Mutations in an antibody Fv modelled against an HMA domain-containing protein

The antibody covered a helical face and neighbouring loops of its target, an HMA domain-containing protein from the Microgenomates group. All structures and binding outcomes here were computed, and none came from an experiment.

Target sequence: MIKKTYKIKGMHCSSCPMLIEGELEDIGVKSRANYQKQIVEVEIEDERVTDEDIRQAVKRAGYEVEI

Starting Fv: VH: EVQLVESGGGLVQPGGSLRLSCAASGYDISSYIMNWVRQAPGKGLEWVGMIAAENDKPRYNQKFKDRFTISVDKSKNTLYLQMNSLRAEDTAVYYCARLDGEDGGLNLDYWGQGTLVTVSS VL: DIQMTQSPSSLSASVGDRVTITCRASKTIEDNLAWYQQKPGKAPKLLIYSADTLESGVPSRFSGSGSGTDFTLTISSLQPEDFATYYCQQTYSTRFTFGQGTKVEIK

Backbone model:
Amino acid sequence: MIKKTYKIKGMHCSSCPMLIEGELEDIGVKSRANYQKQIVEVEIEDERVTDEDIRQAVKRAGYEVEI
Amino acid sequence: EVQLVESGGGLVQPGGSLRLSCAASGYDISSYIMNWVRQAPGKGLEWVGMIAAENDKPRYNQKFKDRFTISVDKSKNTLYLQMNSLRAEDTAVYYCARLDGEDGGLNLDYWGQGTLVTVSS
Amino acid sequence: DIQMTQSPSSLSASVGDRVTITCRASKTIEDNLAWYQQKPGKAPKLLIYSADTLESGVPSRFSGSGSGTDFTLTISSLQPEDFATYYCQQTYSTRFTFGQGTKVEIK
Repeated sequence: MIKKTYKIKGMHCSSCPMLIEGELEDIGVKSRANYQKQIVEVEIEDERVTDEDIRQAVKRAGYEVEI
Repeated sequence: EVQLVESGGGLVQPGGSLRLSCAASGYDISSYIMNWVRQAPGKGLEWVGMIAAENDKPRYNQKFKDRFTISVDKSKNTLYLQMNSLRAEDTAVYYCARLDGEDGGLNLDYWGQGTLVTVSS
Repeated sequence: DIQMTQSPSSLSASVGDRVTITCRASKTIEDNLAWYQQKPGKAPKLLIYSADTLESGVPSRFSGSGSGTDFTLTISSLQPEDFATYYCQQTYSTRFTFGQGTKVEIK
């Protein structure tokens, strides 16, 4: 199991982090988004899940990953 | 202060369509995820879906994905539910509800009074 | 989807009674649980979120407890206005689900 943290751009709605969590859930990734810190923490059990998979899930939720 | 008022319910035949509205006042709908929740007569609560007005991204209960569409008009502070191909089992009171996450715990803190949709032949 | 099962489905109680309602999740939801009260013909009203946090304006006779899969709503001294149906809801998964409800009736 791998844990990673990604910075997220543009969350202005306190409940909207759930959208990111939903898109990650859809690809089998457990996560927690934090509105105040503007981050998402993920737990990756499936080695086939890549950084690009995470980035695309965040994009589907309407946000962007920062470096 | 915060108020949610649903409208647009009524009697419709199977196969028909109906658009529900939820007018929000006392807050900016762009600051929250909004939800639709339904309740068939004498039954429990069933989540229909949600939308973030901030980015126009909806999520649905898979049961409804192909027939129902959630949208928002930020300039009118109003949430919509478009229902197509209606069936008898869609007969329910439809509520809109606001999802709050301000102190980290998610909850539906304000609900409208609901609008009744009756699908009958 | 995460199934939420409430017990009992209904109960009869007298004013002043201590009432306990349980809610069980089919997998761990940590503390991501809310409780709602609904009176006939009315919309649900939020009572408790995060398993044990009382919503502003809700009487202190209501309390919540639990984490993981097993949760409890307690009314310490039942009042006439508390006769209603109570629902739990998980907010762990974005596909929200509710318990089937517990109806609290006058004995």

Residues were numbered sequentially along each chain, without an antibody numbering scheme. Each step was made on the baseline, the best design up to that point, and compared with it.

Step 1. Heavy-chain Tyr32Phe with light-chain Tyr92His left predicted binding about the same. Either ring at position 32 (CDR-H1) only grazed the target near Cys13 and Ser15, and position 92 (CDR-L3) lost a marginal contact with target Lys30. Neither tyrosine appeared to contribute much, and the baseline was unchanged.

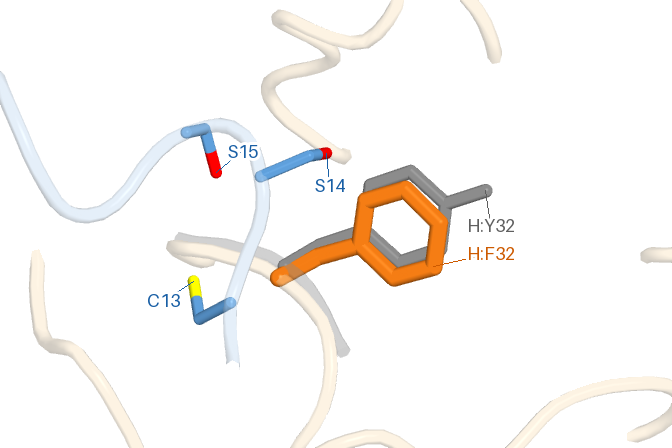
Heavy-chain Tyr32Phe beside target Cys13, Ser14 and Ser15, with the old side chain gray, the new one orange and target residues blue. Throughout, dashed lines are the polar contacts of just the one model drawn; some don't hold up in repeat predictions, and the text doesn't count them.

Step 2. Heavy-chain Ile33Gln, Ala52Gly and Leu99Arg, with light-chain Thr94Tyr, were predicted to weaken binding greatly. No reliable complex was obtained. The original residues had packed against target Ser15, Cys16, Met18, Leu19 and Gly22, so polar or bulky replacements may have suited this largely nonpolar patch poorly. No single mutation could be blamed.

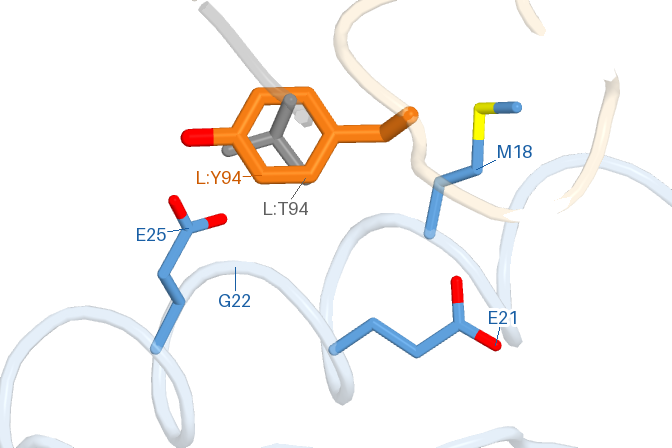
Light-chain Thr94Tyr with target Met18, Glu21, Gly22 and Glu25.

Step 3. Heavy-chain Ile33Val was predicted to strengthen binding and became the baseline. This CDR-H1 residue kept its backbone hydrogen bond to target Ser15 and its packing on Ser15 and Cys16, but no longer packed on Leu19. The shorter branched side chain may have fitted more easily against the helix, although the contacts alone did not explain the gain.

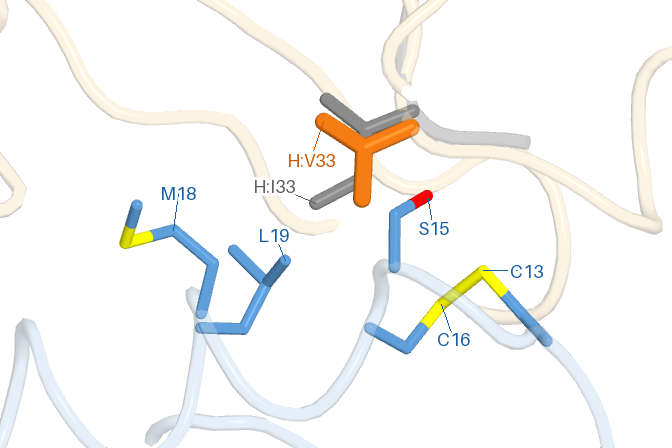
Heavy-chain Ile33Val with target Cys13, Ser15, Cys16, Met18 and Leu19.

Step 4. For heavy-chain Tyr32Phe, Glu54Phe and Lys57Ile with light-chain Arg95Ile, the prediction was much weaker binding. The variant could not be placed with confidence. Glu54 (CDR-H2) had hydrogen-bonded to target Tyr63 and the His12 backbone, Lys57 had rested on target Gly62, and Arg95 had formed a salt bridge with target Asp26. Hydrophobic side chains could not supply those polar bonds, a plausible cause.

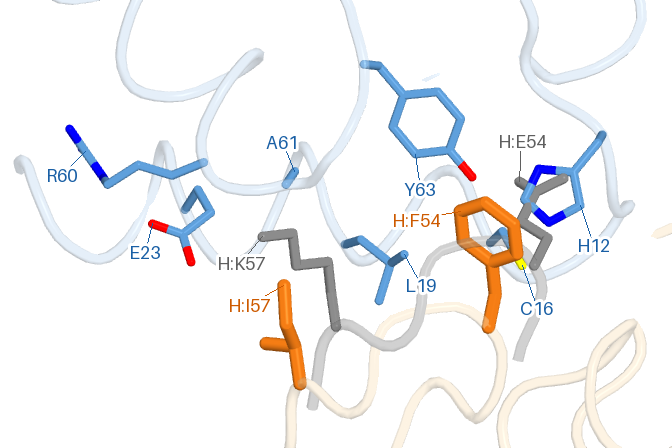
Heavy-chain Glu54Phe and Lys57Ile near target His12, Cys16, Leu19, Glu23, Arg60, Ala61 and Tyr63.

Step 5. Together, heavy-chain Tyr32Gln, Met50Asp, Arg59Asn and Leu99Ser were predicted to weaken binding severely. The binding orientation became uncertain. In the baseline, Met50 and Leu99 packed on target Met18 and Ser15, respectively, while Arg59 (CDR-H2) formed salt bridges with target Glu23 and Asp26. Losing both nonpolar packing and a positive charge facing an acidic helix was probably costly.

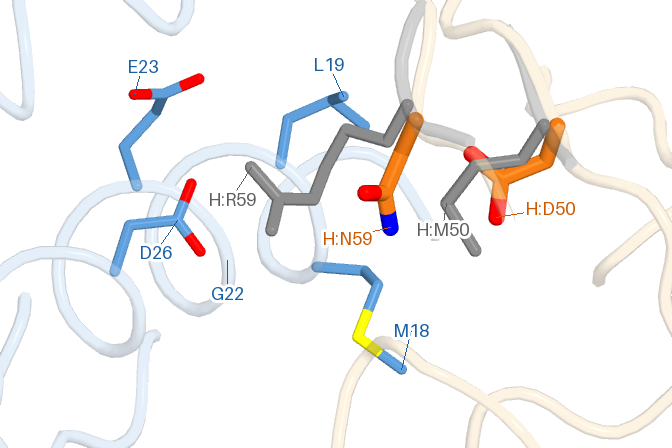
Heavy-chain Arg59Asn and Met50Asp, overlaid on the baseline pose, with target Met18, Leu19, Gly22, Glu23 and Asp26.

Step 6. Light-chain Ser93Asp was predicted to weaken binding. The CDR-L3 serine had hydrogen-bonded to target Glu25, whereas aspartate put a negative charge beside that carboxylate, suggesting repulsion.

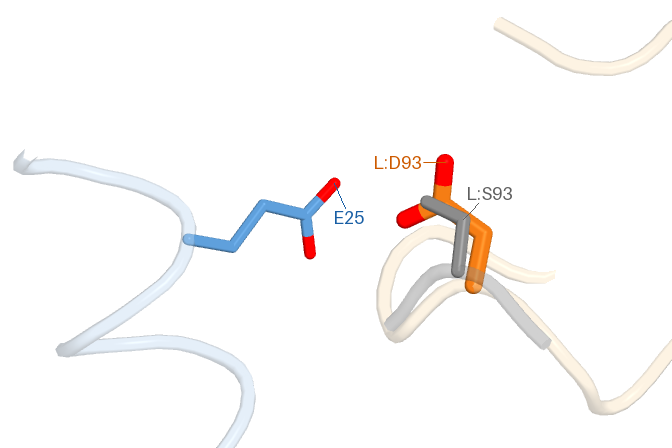
Light-chain Ser93Asp beside target Glu25.

Step 7. Light-chain Thr94Leu was predicted to weaken binding sharply. Threonine had packed on target Met18, Glu21 and Gly22 and hydrogen-bonded to Glu25 through both side chain and backbone. Leucine kept only the Met18 contact, and neighbouring light-chain Ser93 also lost its bond to Glu25. A larger side chain without a hydroxyl probably disturbed how the loop sat on the helix.

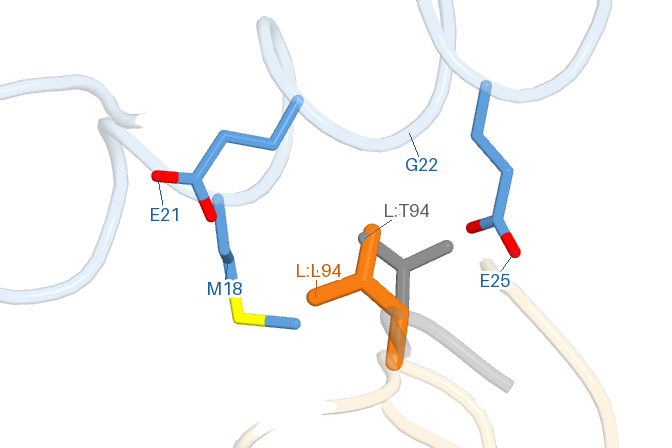
Light-chain Thr94Leu with target Met18, Glu21, Gly22 and Glu25.

Step 8. With heavy-chain Glu54Gly, predicted binding weakened. Glutamate had hydrogen-bonded to target Tyr63 and the His12 backbone and packed on Cys13, Cys16 and Tyr63. Glycine merely brushed His12, which suggested a cost to leaving these target loops without a polar partner.

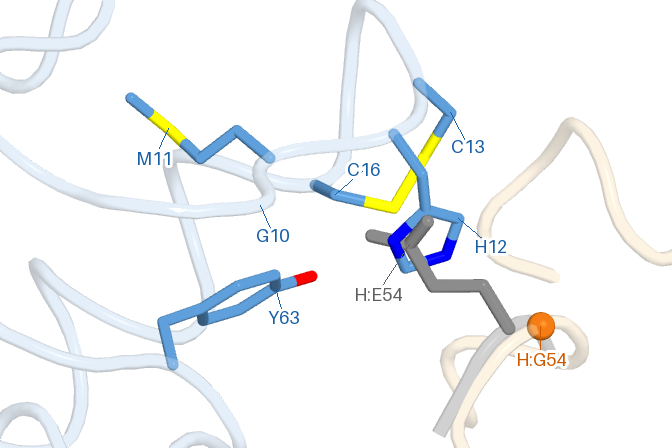
Heavy-chain Glu54Gly with target Gly10, Met11, His12, Cys13, Cys16 and Tyr63.

Step 9. Light-chain Ser93Val made little difference to predicted binding, and the baseline stayed. Packing against target Glu25 replaced the hydrogen bond. That bond therefore seemed dispensable, pointing to charge as the problem in step 6.

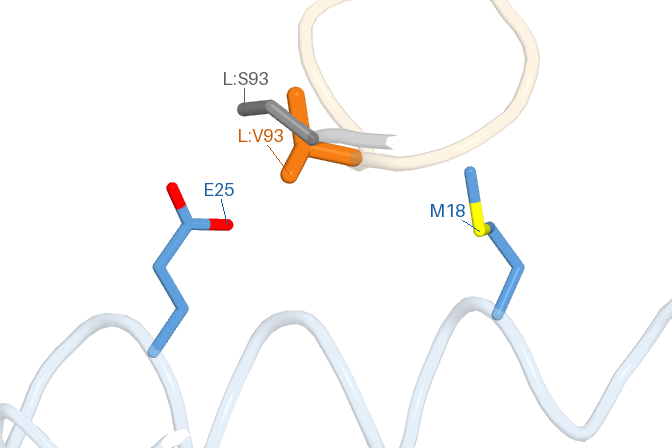
Light-chain Ser93Val with target Met18 and Glu25.

Step 10. Heavy-chain Glu54Gly paired with Gly101Ala was predicted to weaken binding. Ala101 (CDR-H3) packed on target Ser14 and Ser15, which glycine had only skimmed, but heavy-chain Leu106 lost its Ser15 contact. The added methyl group apparently did not make up for the missing bonds to target His12 and Tyr63.

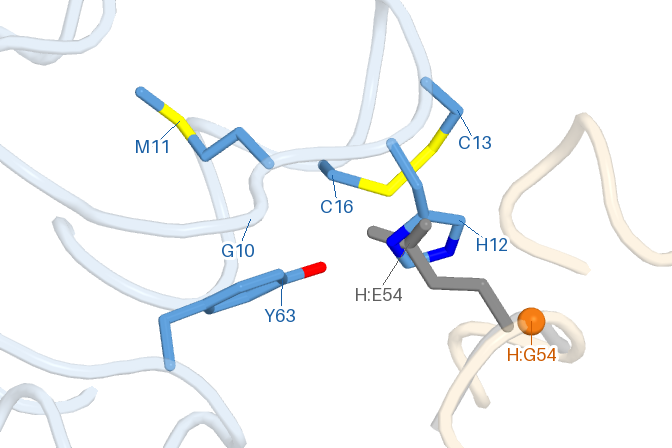
Heavy-chain Glu54Gly near target Gly10, Met11, His12, Cys13, Cys16 and Tyr63.

Step 11. Heavy-chain Tyr32Leu, Ala52Tyr, Lys57Thr and Asp100Thr were predicted to weaken binding substantially. Positions 32 and 100 stayed peripheral, and the contact at 57 moved from target Gly62 to Ala61. Tyr52 (CDR-H2) added packing on target Cys13 and Cys16, but heavy-chain Val33 and Glu54 lost Cys16, and Glu54 lost its His12 hydrogen bond. The ring may have crowded its neighbours, though it was not tested alone.

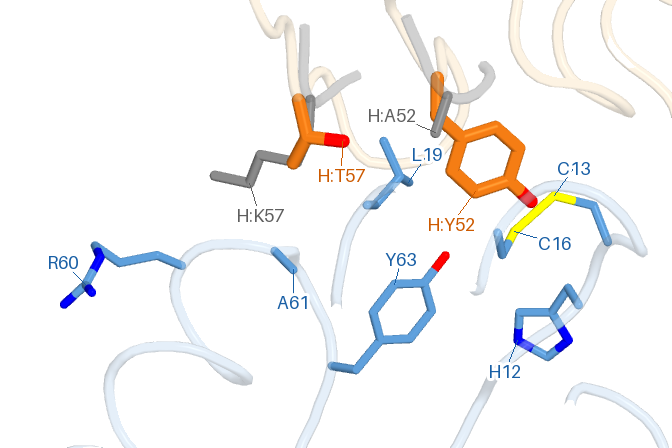
Heavy-chain Ala52Tyr and Lys57Thr with target His12, Cys13, Cys16, Leu19, Arg60, Ala61 and Tyr63.

Step 12. Light-chain Thr94Ser with Arg95Lys was predicted to strengthen binding, and both were carried forward. Ser94 kept a hydrogen bond to target Glu25 and packing on Met18, consistent with a preference for a small hydroxyl side chain. Lys95 made only slight contact with target Asp26, where arginine had formed a salt bridge. These reduced contacts did not account for the improvement, and neither mutation was isolated.

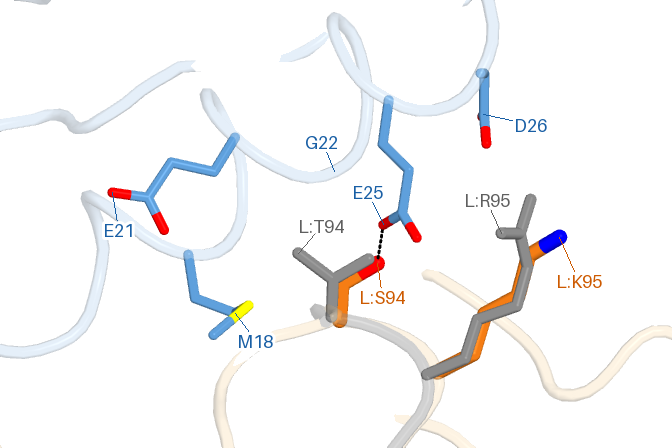
Light-chain Thr94Ser and Arg95Lys with target Met18, Glu21, Gly22, Glu25 and Asp26.

Step 13. Heavy-chain Ser31Tyr, Glu54Gly and Leu106Tyr, with light-chain Ser93Gly, gave weaker predicted binding. Tyr106 (CDR-H3) retained packing on target Ser15 and Met18 and added hydrogen bonds to Glu21 and the Met18 backbone. However, Tyr31 remained peripheral, Gly54 had no stable target contact, and Gly93 lost the bond to target Glu25. The losses may have outweighed the new bonds.

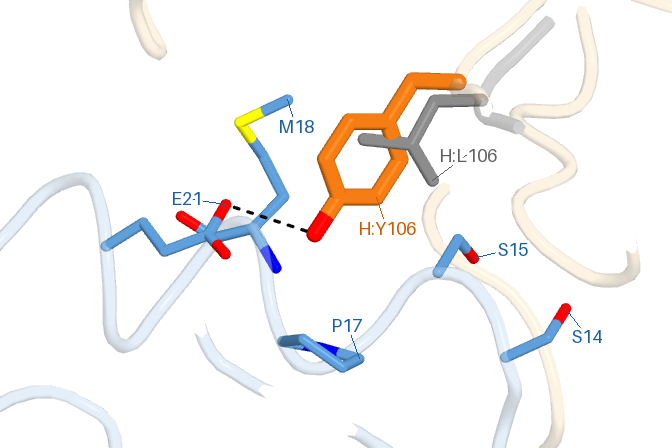
Heavy-chain Leu106Tyr with target Ser14, Ser15, Pro17, Met18 and Glu21.

Step 14. Heavy-chain Asn55Asp and light-chain Asn32Tyr were predicted to weaken binding by a wide margin. Tyr32 (CDR-L1) packed on target Arg32. Asp55 (CDR-H2) traded a hydrogen bond to the target Ala61 backbone for one to Tyr63, while heavy-chain Glu54 lost its bonds to both His12 and Tyr63. The adjacent carboxylates may have repelled each other, but the mutations were not separated.

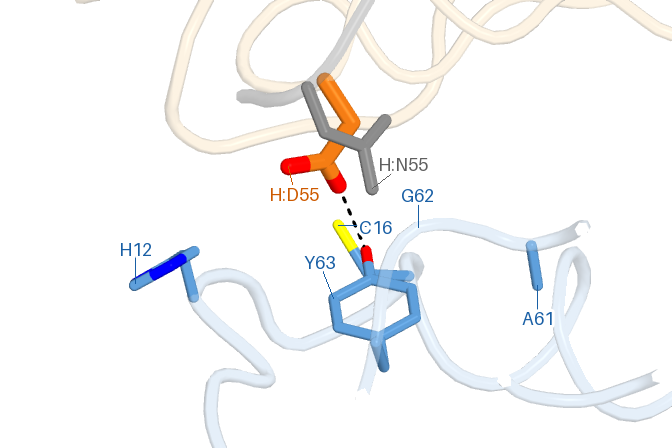
Heavy-chain Asn55Asp with target His12, Cys16, Ala61, Gly62 and Tyr63.

Step 15. Heavy-chain Ala52Asp, Glu54Gly, Gly104Tyr and Leu106Tyr were predicted to strengthen binding and were all retained. Asp52 still packed on target Leu19 and now hydrogen-bonded to His12 and Tyr63, apparently taking over from Glu54. That could explain why glycine was tolerated here, unlike in steps 8, 10 and 13. Tyr104 (CDR-H3), replacing a glycine without stable contact, lay along the target strand from Arg32 to Asn34 and hydrogen-bonded to Asn34 and the Ala33 backbone. Tyr106 again bonded to target Glu21 and the Met18 backbone. The gain could be credited only to the combination.

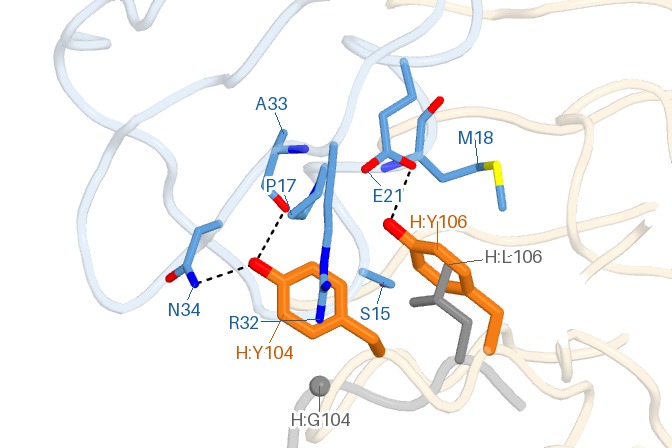
Heavy-chain Leu106Tyr and Gly104Tyr with target Ser15, Pro17, Met18, Glu21, Arg32, Ala33 and Asn34.

The step 15 design was the best overall, with a confidently modelled interface and much stronger predicted binding than the starting Fv. It carried heavy-chain Ile33Val, Ala52Asp, Glu54Gly, Gly104Tyr and Leu106Tyr, and light-chain Thr94Ser and Arg95Lys.

Final Fv: VH: EVQLVESGGGLVQPGGSLRLSCAASGYDISSYVMNWVRQAPGKGLEWVGMIDAGNDKPRYNQKFKDRFTISVDKSKNTLYLQMNSLRAEDTAVYYCARLDGEDYGYNLDYWGQGTLVTVSS VL: DIQMTQSPSSLSASVGDRVTITCRASKTIEDNLAWYQQKPGKAPKLLIYSADTLESGVPSRFSGSGSGTDFTLTISSLQPEDFATYYCQQTYSSKFTFGQGTKVEIK

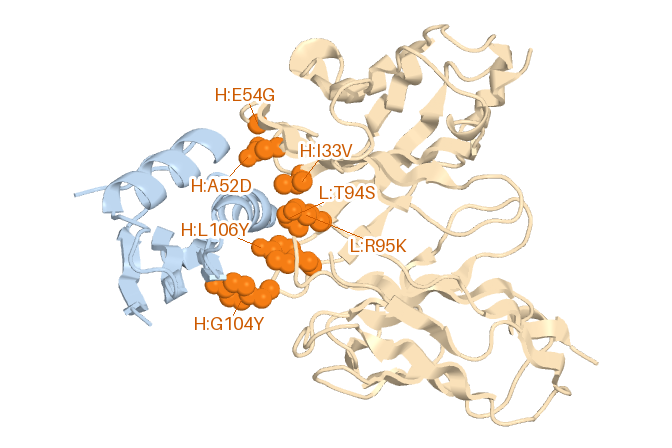
The final complex, with the target pale blue, the Fv pale orange and side chains differing from the start as orange spheres.

The predictions favored nonpolar packing on target Ser15, Met18 and Leu19, supplied by heavy-chain Val33, Met50 and Leu99 and light-chain Phe96. Around this core, they favored a carboxylate at heavy-chain 52 or 54 for target His12 and Tyr63, and a small hydroxyl side chain at light-chain 94 for target Glu25. Heavy-chain Arg59 remained paired with target Glu23 and Asp26. As part of a combination, heavy-chain tyrosines at 104 and 106 extended the interface to the target strand and Glu21. The predictions disfavored a negative charge at light-chain 93, bulk at light-chain 94 and removal of heavy-chain Glu54 without a replacement. Less certainly, they argued against polar substitutions in the core, a large ring at heavy-chain 52 and adjacent acids at heavy-chain 54 and 55.